# A minibinder against an OmpA-like protein from Vibrionales

The target was an outer membrane protein from Vibrionales containing an OmpA-like transmembrane domain.

Target sequence: MKMQWLARVSPLLLLSATAVGAENLYVGAKVGNVTADNFAPLVESRTAIDDSDTSYGLFVGYHIVDTLAIEGGYNYLGEYDLKDIAGGSYEASSFDVVLKASGNVTDSLALYAKGGIAIYDWKANGPGVESDDSGVTPTIAFGTEYSITSAMKVGIEYQLYQDIGGVDIDSFNVALSHSF

Starting binder: GLEDYVDFGKKFIKRFKKKLEEEMSAEEIAEIIQKAAAFMKALGKFLIGDENVSEDDVLDAGDDFLDAL

Here is the predicted structure of the unmutated complex.
Amino acid sequence: MKMQWLARVSPLLLLSATAVGAENLYVGAKVGNVTADNFAPLVESRTAIDDSDTSYGLFVGYHIVDTLAIEGGYNYLGEYDLKDIAGGSYEASSFDVVLKASGNVTDSLALYAKGGIAIYDWKANGPGVESDDSGVTPTIAFGTEYSITSAMKVGIEYQLYQDIGGVDIDSFNVALSHSF
Amino acid sequence: GLEDYVDFGKKFIKRFKKKLEEEMSAEEIAEIIQKAAAFMKALGKFLIGDENVSEDDVLDAGDDFLDAL
């Protein structure tokens, strides 16, 4: 179920559907690996999480100036087994609002950093651990992007989320974006 | 303020997760992207102090985006 919708929101269809003359806008998608650690809030003693899952995200951004954009996005941050609780799981998603600062290393290659807030939602399931909540946490990311055309970029991105319900999460993604 | 954007984020996650389980037409996808882009553009202009964009304009664009979901 989680992976089927990515095929329905084809990057090519996304790119073609947004050609509406909205200057300084970009849209994109990313997929990769996400790792969770240090799940503490469900028990008196800490319950260790040291696991990974597939991550994905969809994002839209607006360039305030060439080197600075405001970006919003949805991210799936994975589902993880709780090590100390048989049959227990933890799942998280976020809506991120970040500023993205970028600088060209060459005409085609840029480095960037992102910083802002993640509005998150998490839930835990299993014997004696049924819980969920929402909150806000800071997030940062770093990455590279390569211009494959004047409108399309591909890149890699590492993103950090601290304390999503007591869990530290990081992701490593490959991203594709289209600029208008 | 910030509470309004947090409320947006919570609603967005819930609606978008549900929307991703549905089959969407190209027209629906285009509308969602257009509304998301309008919201980000309004937010960006508001943050740099554009006198023609108020916070109410940003939140209205956010509500339009949620309505497309």

All structures and binding outcomes here are computed predictions, and none was measured.

## The binder's first two helices

The first candidate carried G9K in helix 1, where the glycine grazed target F95 and I119. With this edit, the binder was predicted to bind far worse than its parent, the starting design, which was kept. No reliable pose emerged. A long, charged side chain probably had no room against these nonpolar neighbors.

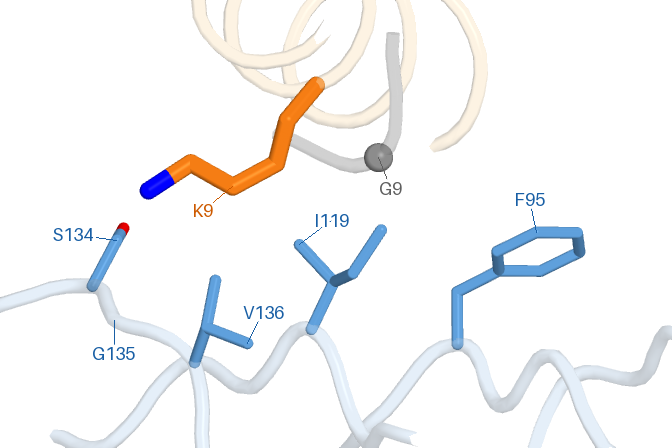
Binder G9K near target F95, I119 and V136, with the old side chain gray, the new one orange and target residues blue. In every panel, a dashed line is a polar contact in that particular model; the text counts only contacts that most of the models share.

Next came A26S and I33W in helix 2. A26 had no steady target partner, and I33 brushed target V27. Predicted affinity fell sharply, and both edits were dropped. The complex could not be modelled with confidence. The bulky tryptophan may have clashed, though the serine could have contributed.

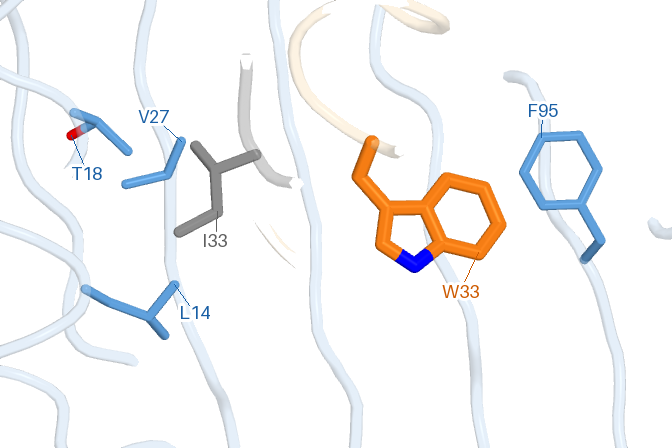
I33W laid onto the parent's pose, near target L14, T18, V27 and F95.

K45L replaced a helix 2 lysine that lightly touched target Y62. The candidate was computed to be about on par with the parent, which stayed. Leucine made the same glancing contact, suggesting that this position lay too far out for a hydrophobic side chain to help.

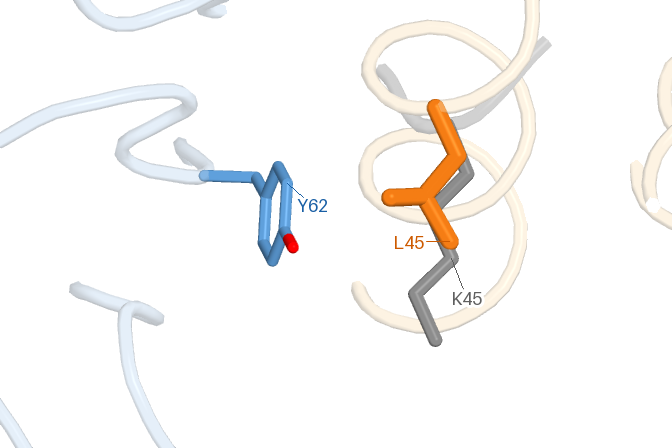
K45L beside target Y62.

Q34E put a negative charge on helix 2, where glutamine had no consistent target contact. The edit seemed to enhance predicted affinity, and this candidate became the parent. E34 grazed target T18, too faint a contact to explain the gain.

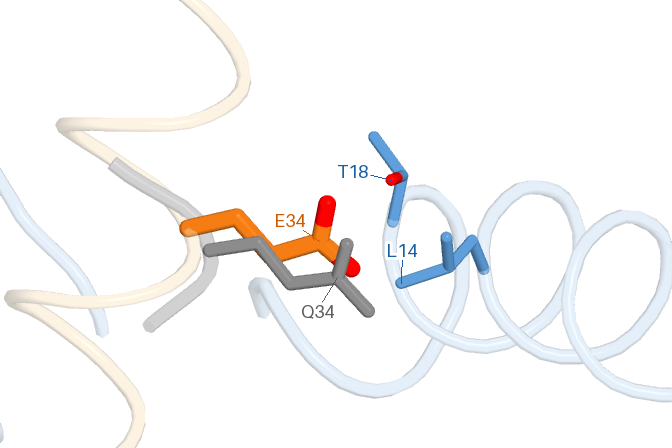
Q34E near target L14 and T18.

E34R reversed that charge, while K41F replaced a helix 2 lysine resting against target Y62. Carrying both, the binder was expected to bind far worse, so the parent stood. Its placement became uncertain. Either the charge reversal or the exchange of a flexible lysine for a rigid ring could have been responsible.

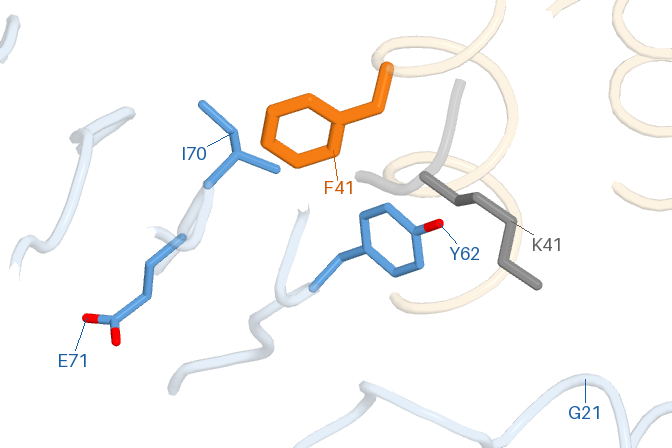
K41F laid onto the parent's pose, near target G21, Y62, I70 and E71.

## Helix faces along the target's strands

The next candidate combined I13L, E21P and G44A. In helix 1, I13 lay against target S93, S94, F95 and D121. E21, in the following loop, had no stable partner, and G44 in helix 2 skimmed target I64 and I70. Predicted affinity improved greatly, and all three edits were carried forward.

L13 kept the old contacts and also reached target Y74 and Y120, while A44 settled against target Y62, I64 and I70. Binder K17 gained a salt bridge to target D121, and P21 remained free of steady contact. Leucine and alanine both favor helices and may have filled the interface better, and proline may have stiffened the loop, but no edit's share was isolated.

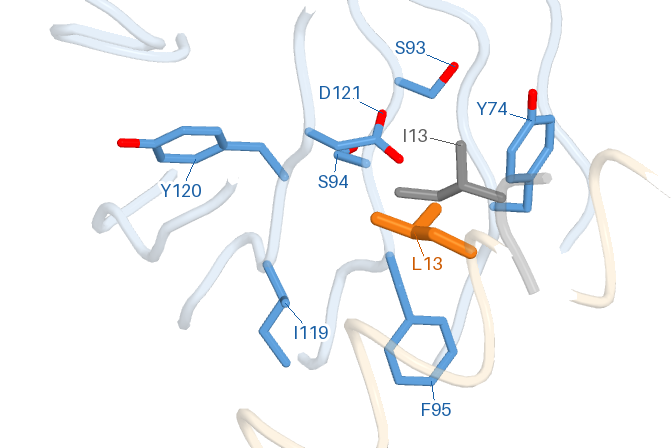
I13L among target Y74, S93, S94, F95, Y120 and D121.

I33D and A37K charged two helix 2 positions, where I33 brushed target V27 and A37 sat against target L25. The model made this binder far looser than the parent, and it was set aside. No dependable pose remained. Burying charges against nonpolar side chains costs them their hydration, a plausible penalty for either edit.

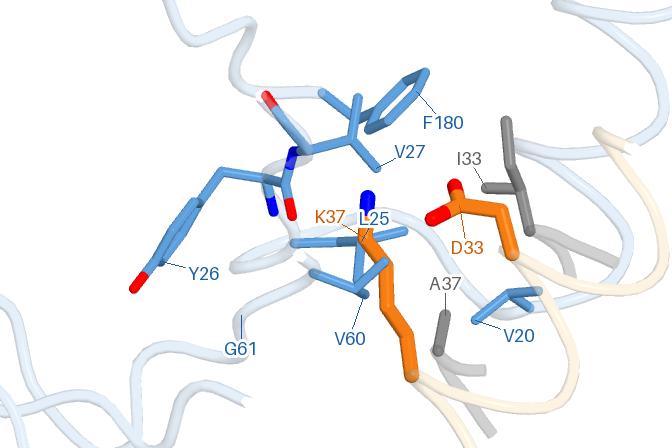
I33D and A37K laid onto the parent's pose, near target V20, L25, V27 and V60.

F12R replaced a helix 1 ring that nestled against target Y74 and F95. It appeared to diminish predicted affinity severely and was not kept. The binder had no well-defined position on the target. Although arginine can stack on aromatic rings, it probably could not replace phenylalanine's hydrophobic fit.

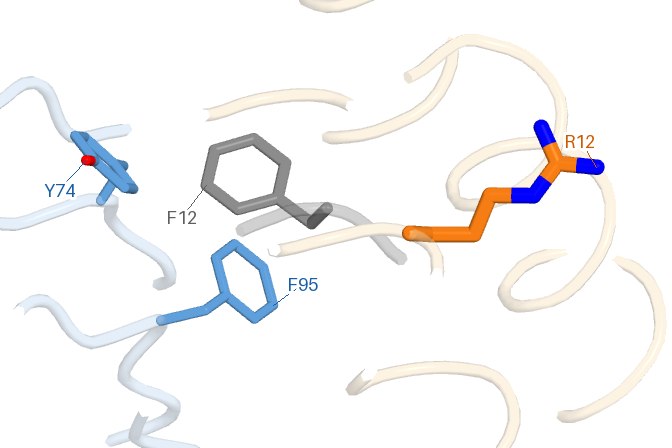
F12R beside target Y74 and F95.

F8H and K10T came together in helix 1, where F8 leaned on target F95 and K10 on target S134. With both, the binder was predicted to bind far worse, and the parent was retained. H8 made no steady contact, and T10 only grazed target I119 and S134. Binder K17 gained packing against target S93 and D121, but binder F12 lost target Y74, and binder M40 lost target V60 and E71. The weakened aromatic cluster was a likely cause, though the shorter threonine may also have mattered.

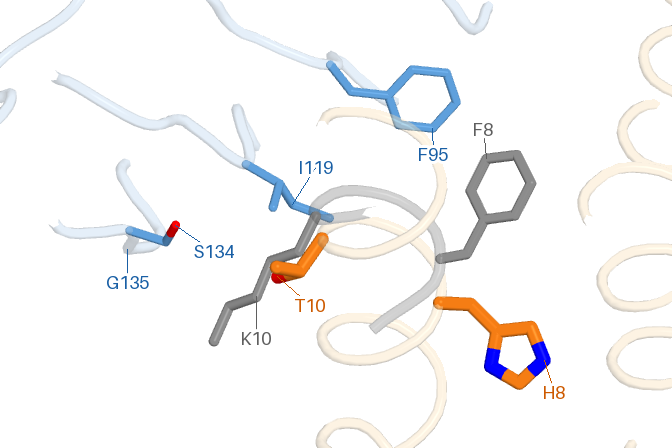
F8H and K10T near target F95, I119, S134 and G135.

F16I and M40V each introduced a smaller, branched side chain. F16 in helix 1 touched target L58 and Y74, and M40 in helix 2 touched target V60, E71 and G72. Computed affinity improved, making this candidate the parent. I16 kept only target Y74, V40 met target V60 and G61, and binder L43 lost target I70. Compact side chains may have let the helices seat more easily, but the contacts did not explain the gain or assign it to either edit.

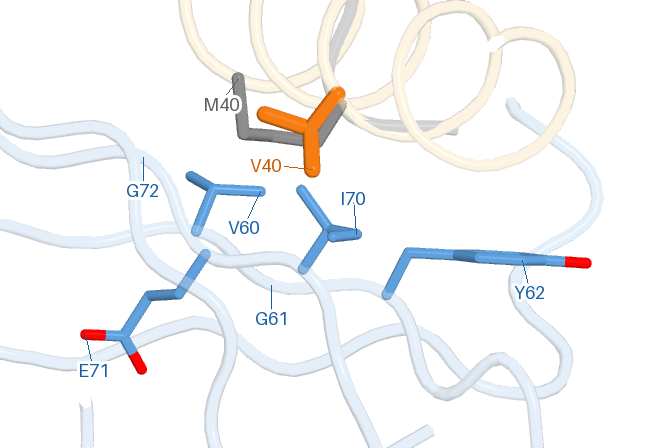
M40V near target V60, G61, Y62, I70, E71 and G72.

## The end of helix 1

K17H replaced the lysine that lay against target Y74 and formed the salt bridge to target D121. The candidate was predicted to be looser than the parent and was discarded. H17 kept Y74 and hydrogen-bonded to target S93, but the bridge was gone, as was binder I33's contact with target S16. The shorter, mostly neutral histidine seemed a poor substitute in an ion pair.

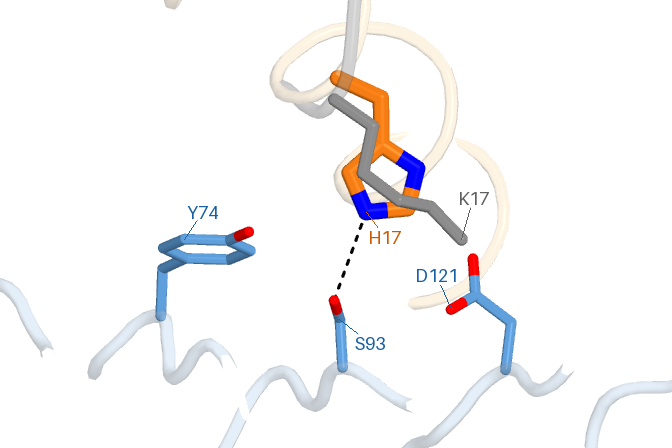
K17H near target Y74, S93 and D121.

L20M changed a loop leucine in contact with target W5 and Y74. The edit seemed to reduce predicted affinity, so leucine stayed. M20 merely brushed target Y56 and L58. Binder K17 lost target Y74, while binder A26 and I33 lost target L12 and S16, respectively. These scattered losses suggested a shift in how the binder met the target's N-terminal helix.

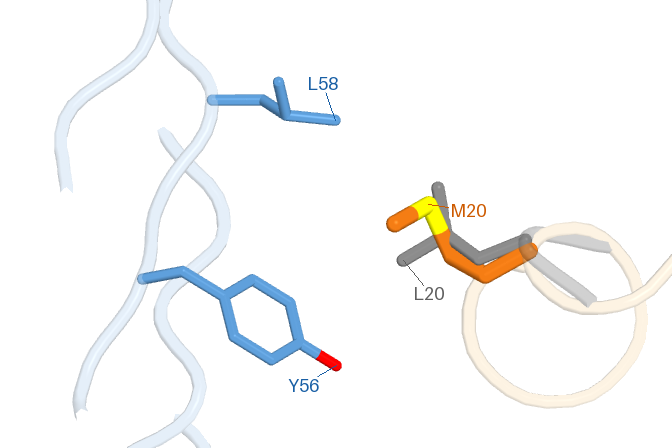
L20M near target Y56 and L58, with the parent laid onto the candidate's pose.

## The nonpolar faces of the two helices

A37W and V40Y placed large rings on helix 2, where A37 touched target V20 and L25, and V40 touched target V60 and G61. Carrying them, the binder was computed to bind far worse, and neither was adopted. No trustworthy pose was found. This face probably lay too close to the target to accommodate both rings.

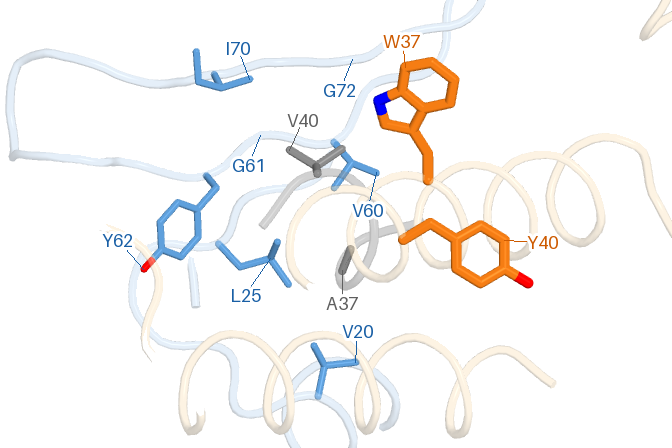
A37W and V40Y laid onto the parent's pose, near target V20, L25, V60, G61 and Y62.

L13K, A30K and A44G followed. L13 lay against target Y74, S93 to F95, Y120 and D121. In helix 2, A30 grazed target S16, and A44 met target Y62 and I70. Predicted affinity dropped steeply, leaving the parent in place. The binding arrangement became uncertain. A charge at the well-enclosed position 13 was a natural suspect, but the other lysine and the lost methyl group could also have hurt.

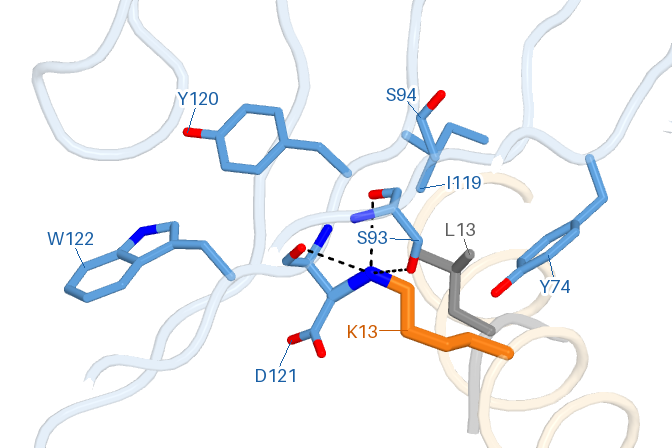
L13K among target Y74, S93, S94, Y120, D121 and W122.

I16S shortened the side chain resting on target Y74. The model rated this binder far looser than the parent, and isoleucine was kept. The pose could no longer be trusted. Since phenylalanine and isoleucine had both been accommodated here, serine was probably too small and polar to cover the tyrosine.

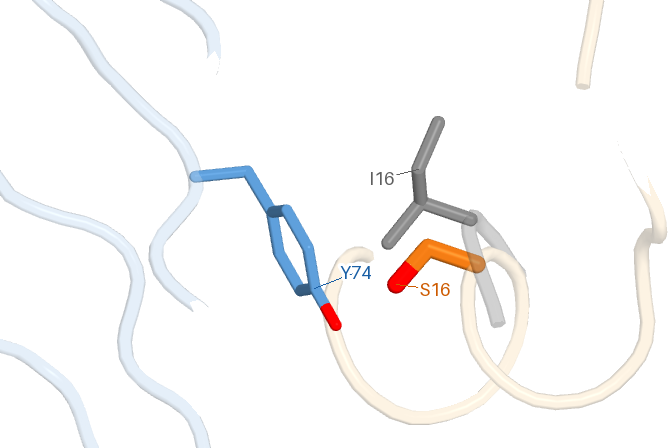
I16S beside target Y74.

## The loop and the target's N-terminal helix

L20H returned to the loop leucine that touched target W5 and Y74. This edit appeared to enhance predicted affinity and was carried forward. H20 itself had no steady target contact. Instead, binder I16 and K19 came against target W5, and I16 also formed a backbone hydrogen bond with it, while binder L13 lost target F95 and binder K17 lost target Y74. The benefit was probably indirect: histidine, unlike methionine, may have allowed W5 to settle against neighboring binder residues.

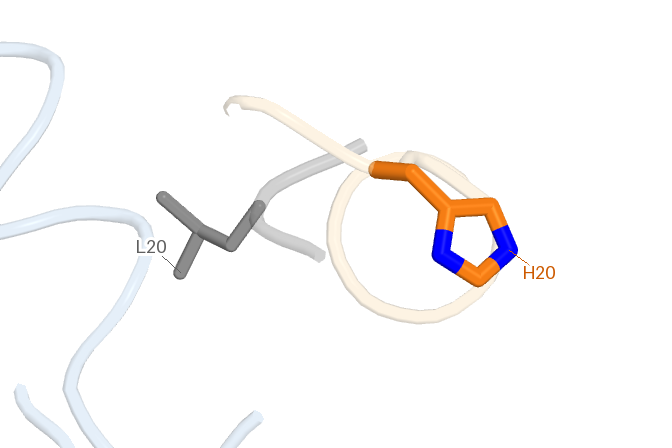
L20H with the parent laid onto the candidate's pose, and no target residue close enough to be drawn.

K17E, E22A and I29K were combined. K17 paired with target D121, E22 in the loop skimmed target Q4 and R8, and I29 in helix 2 lay against target R8, V9 and L12. With these edits, the binder was expected to bind far worse, and the parent stood. No credible pose resulted. E17 would have faced a like charge in D121, and K29 another in R8, so repulsion at either site was plausible.

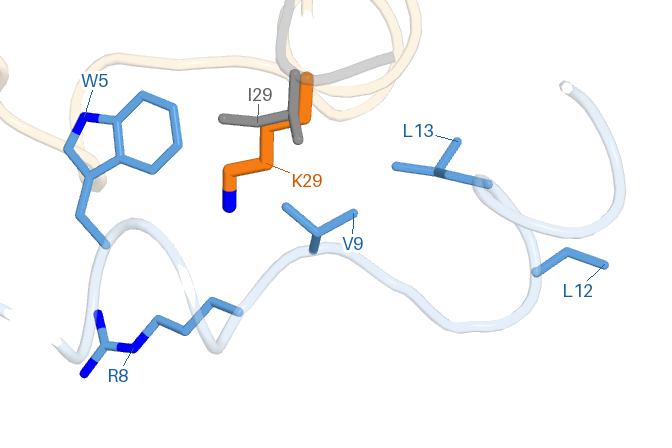
I29K near target W5, R8, V9, L12 and L13.

E22K reversed the charge of the loop glutamate that lightly touched target Q4 and R8. Computed affinity was greatly reduced, and the edit was rejected. K22 had no stable partner, and binder I16 and K19 lost their hold on target W5, including the backbone hydrogen bond. Repulsion from R8 may have displaced the target's helix.

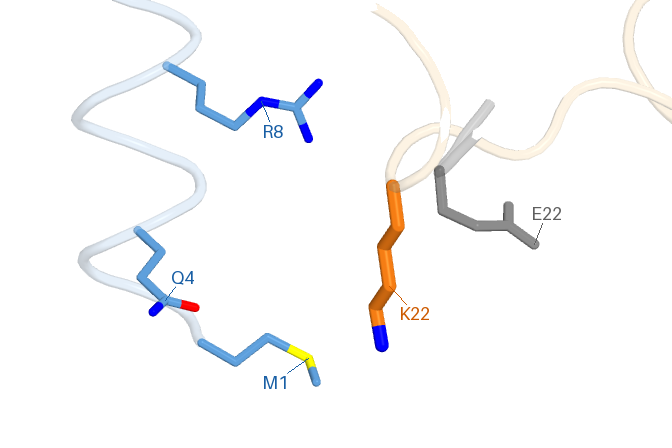
E22K near target M1, Q4 and R8.

## What this target wants from a binder

The best design was the L20H candidate, predicted to bind far better than the start and with a confidently modelled interface. It carried I13L, F16I, L20H, E21P, Q34E, M40V and G44A.

Final binder: GLEDYVDFGKKFLKRIKKKHPEEMSAEEIAEIIEKAAAFVKALAKFLIGDENVSEDDVLDAGDDFLDAL

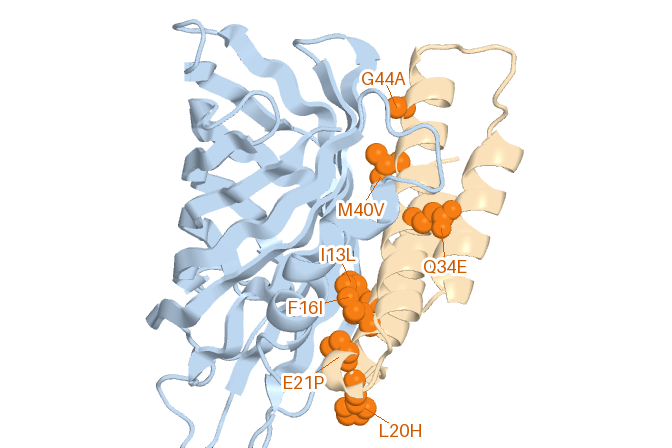
The final complex, with the target pale blue, the binder pale orange and side chains that differ from the start as orange spheres.

On helix 1, the predictions favor aromatic F8 and F12 against target F95, aliphatic L13 and I16 against target Y74, glycine rather than lysine at binder position 9, and a positive K17 to pair with target D121.

On helix 2, they favor compact, nonpolar A37, V40 and A44 along target L25, V60, Y62 and I70. Hydrophobic I29 and I33 cover the target's N-terminal helix around V9 and L12, and E34 is preferred to glutamine. Several of these preferences rest on combined edits and are less certain individually.

In the loop, they favor H20, P21 and an acidic E22, in an arrangement that brings target W5 against binder I16 and K19. They weigh against charges or small polar groups on the nonpolar faces, bulky rings on the close-fitting side of helix 2, and positive charge near target R8.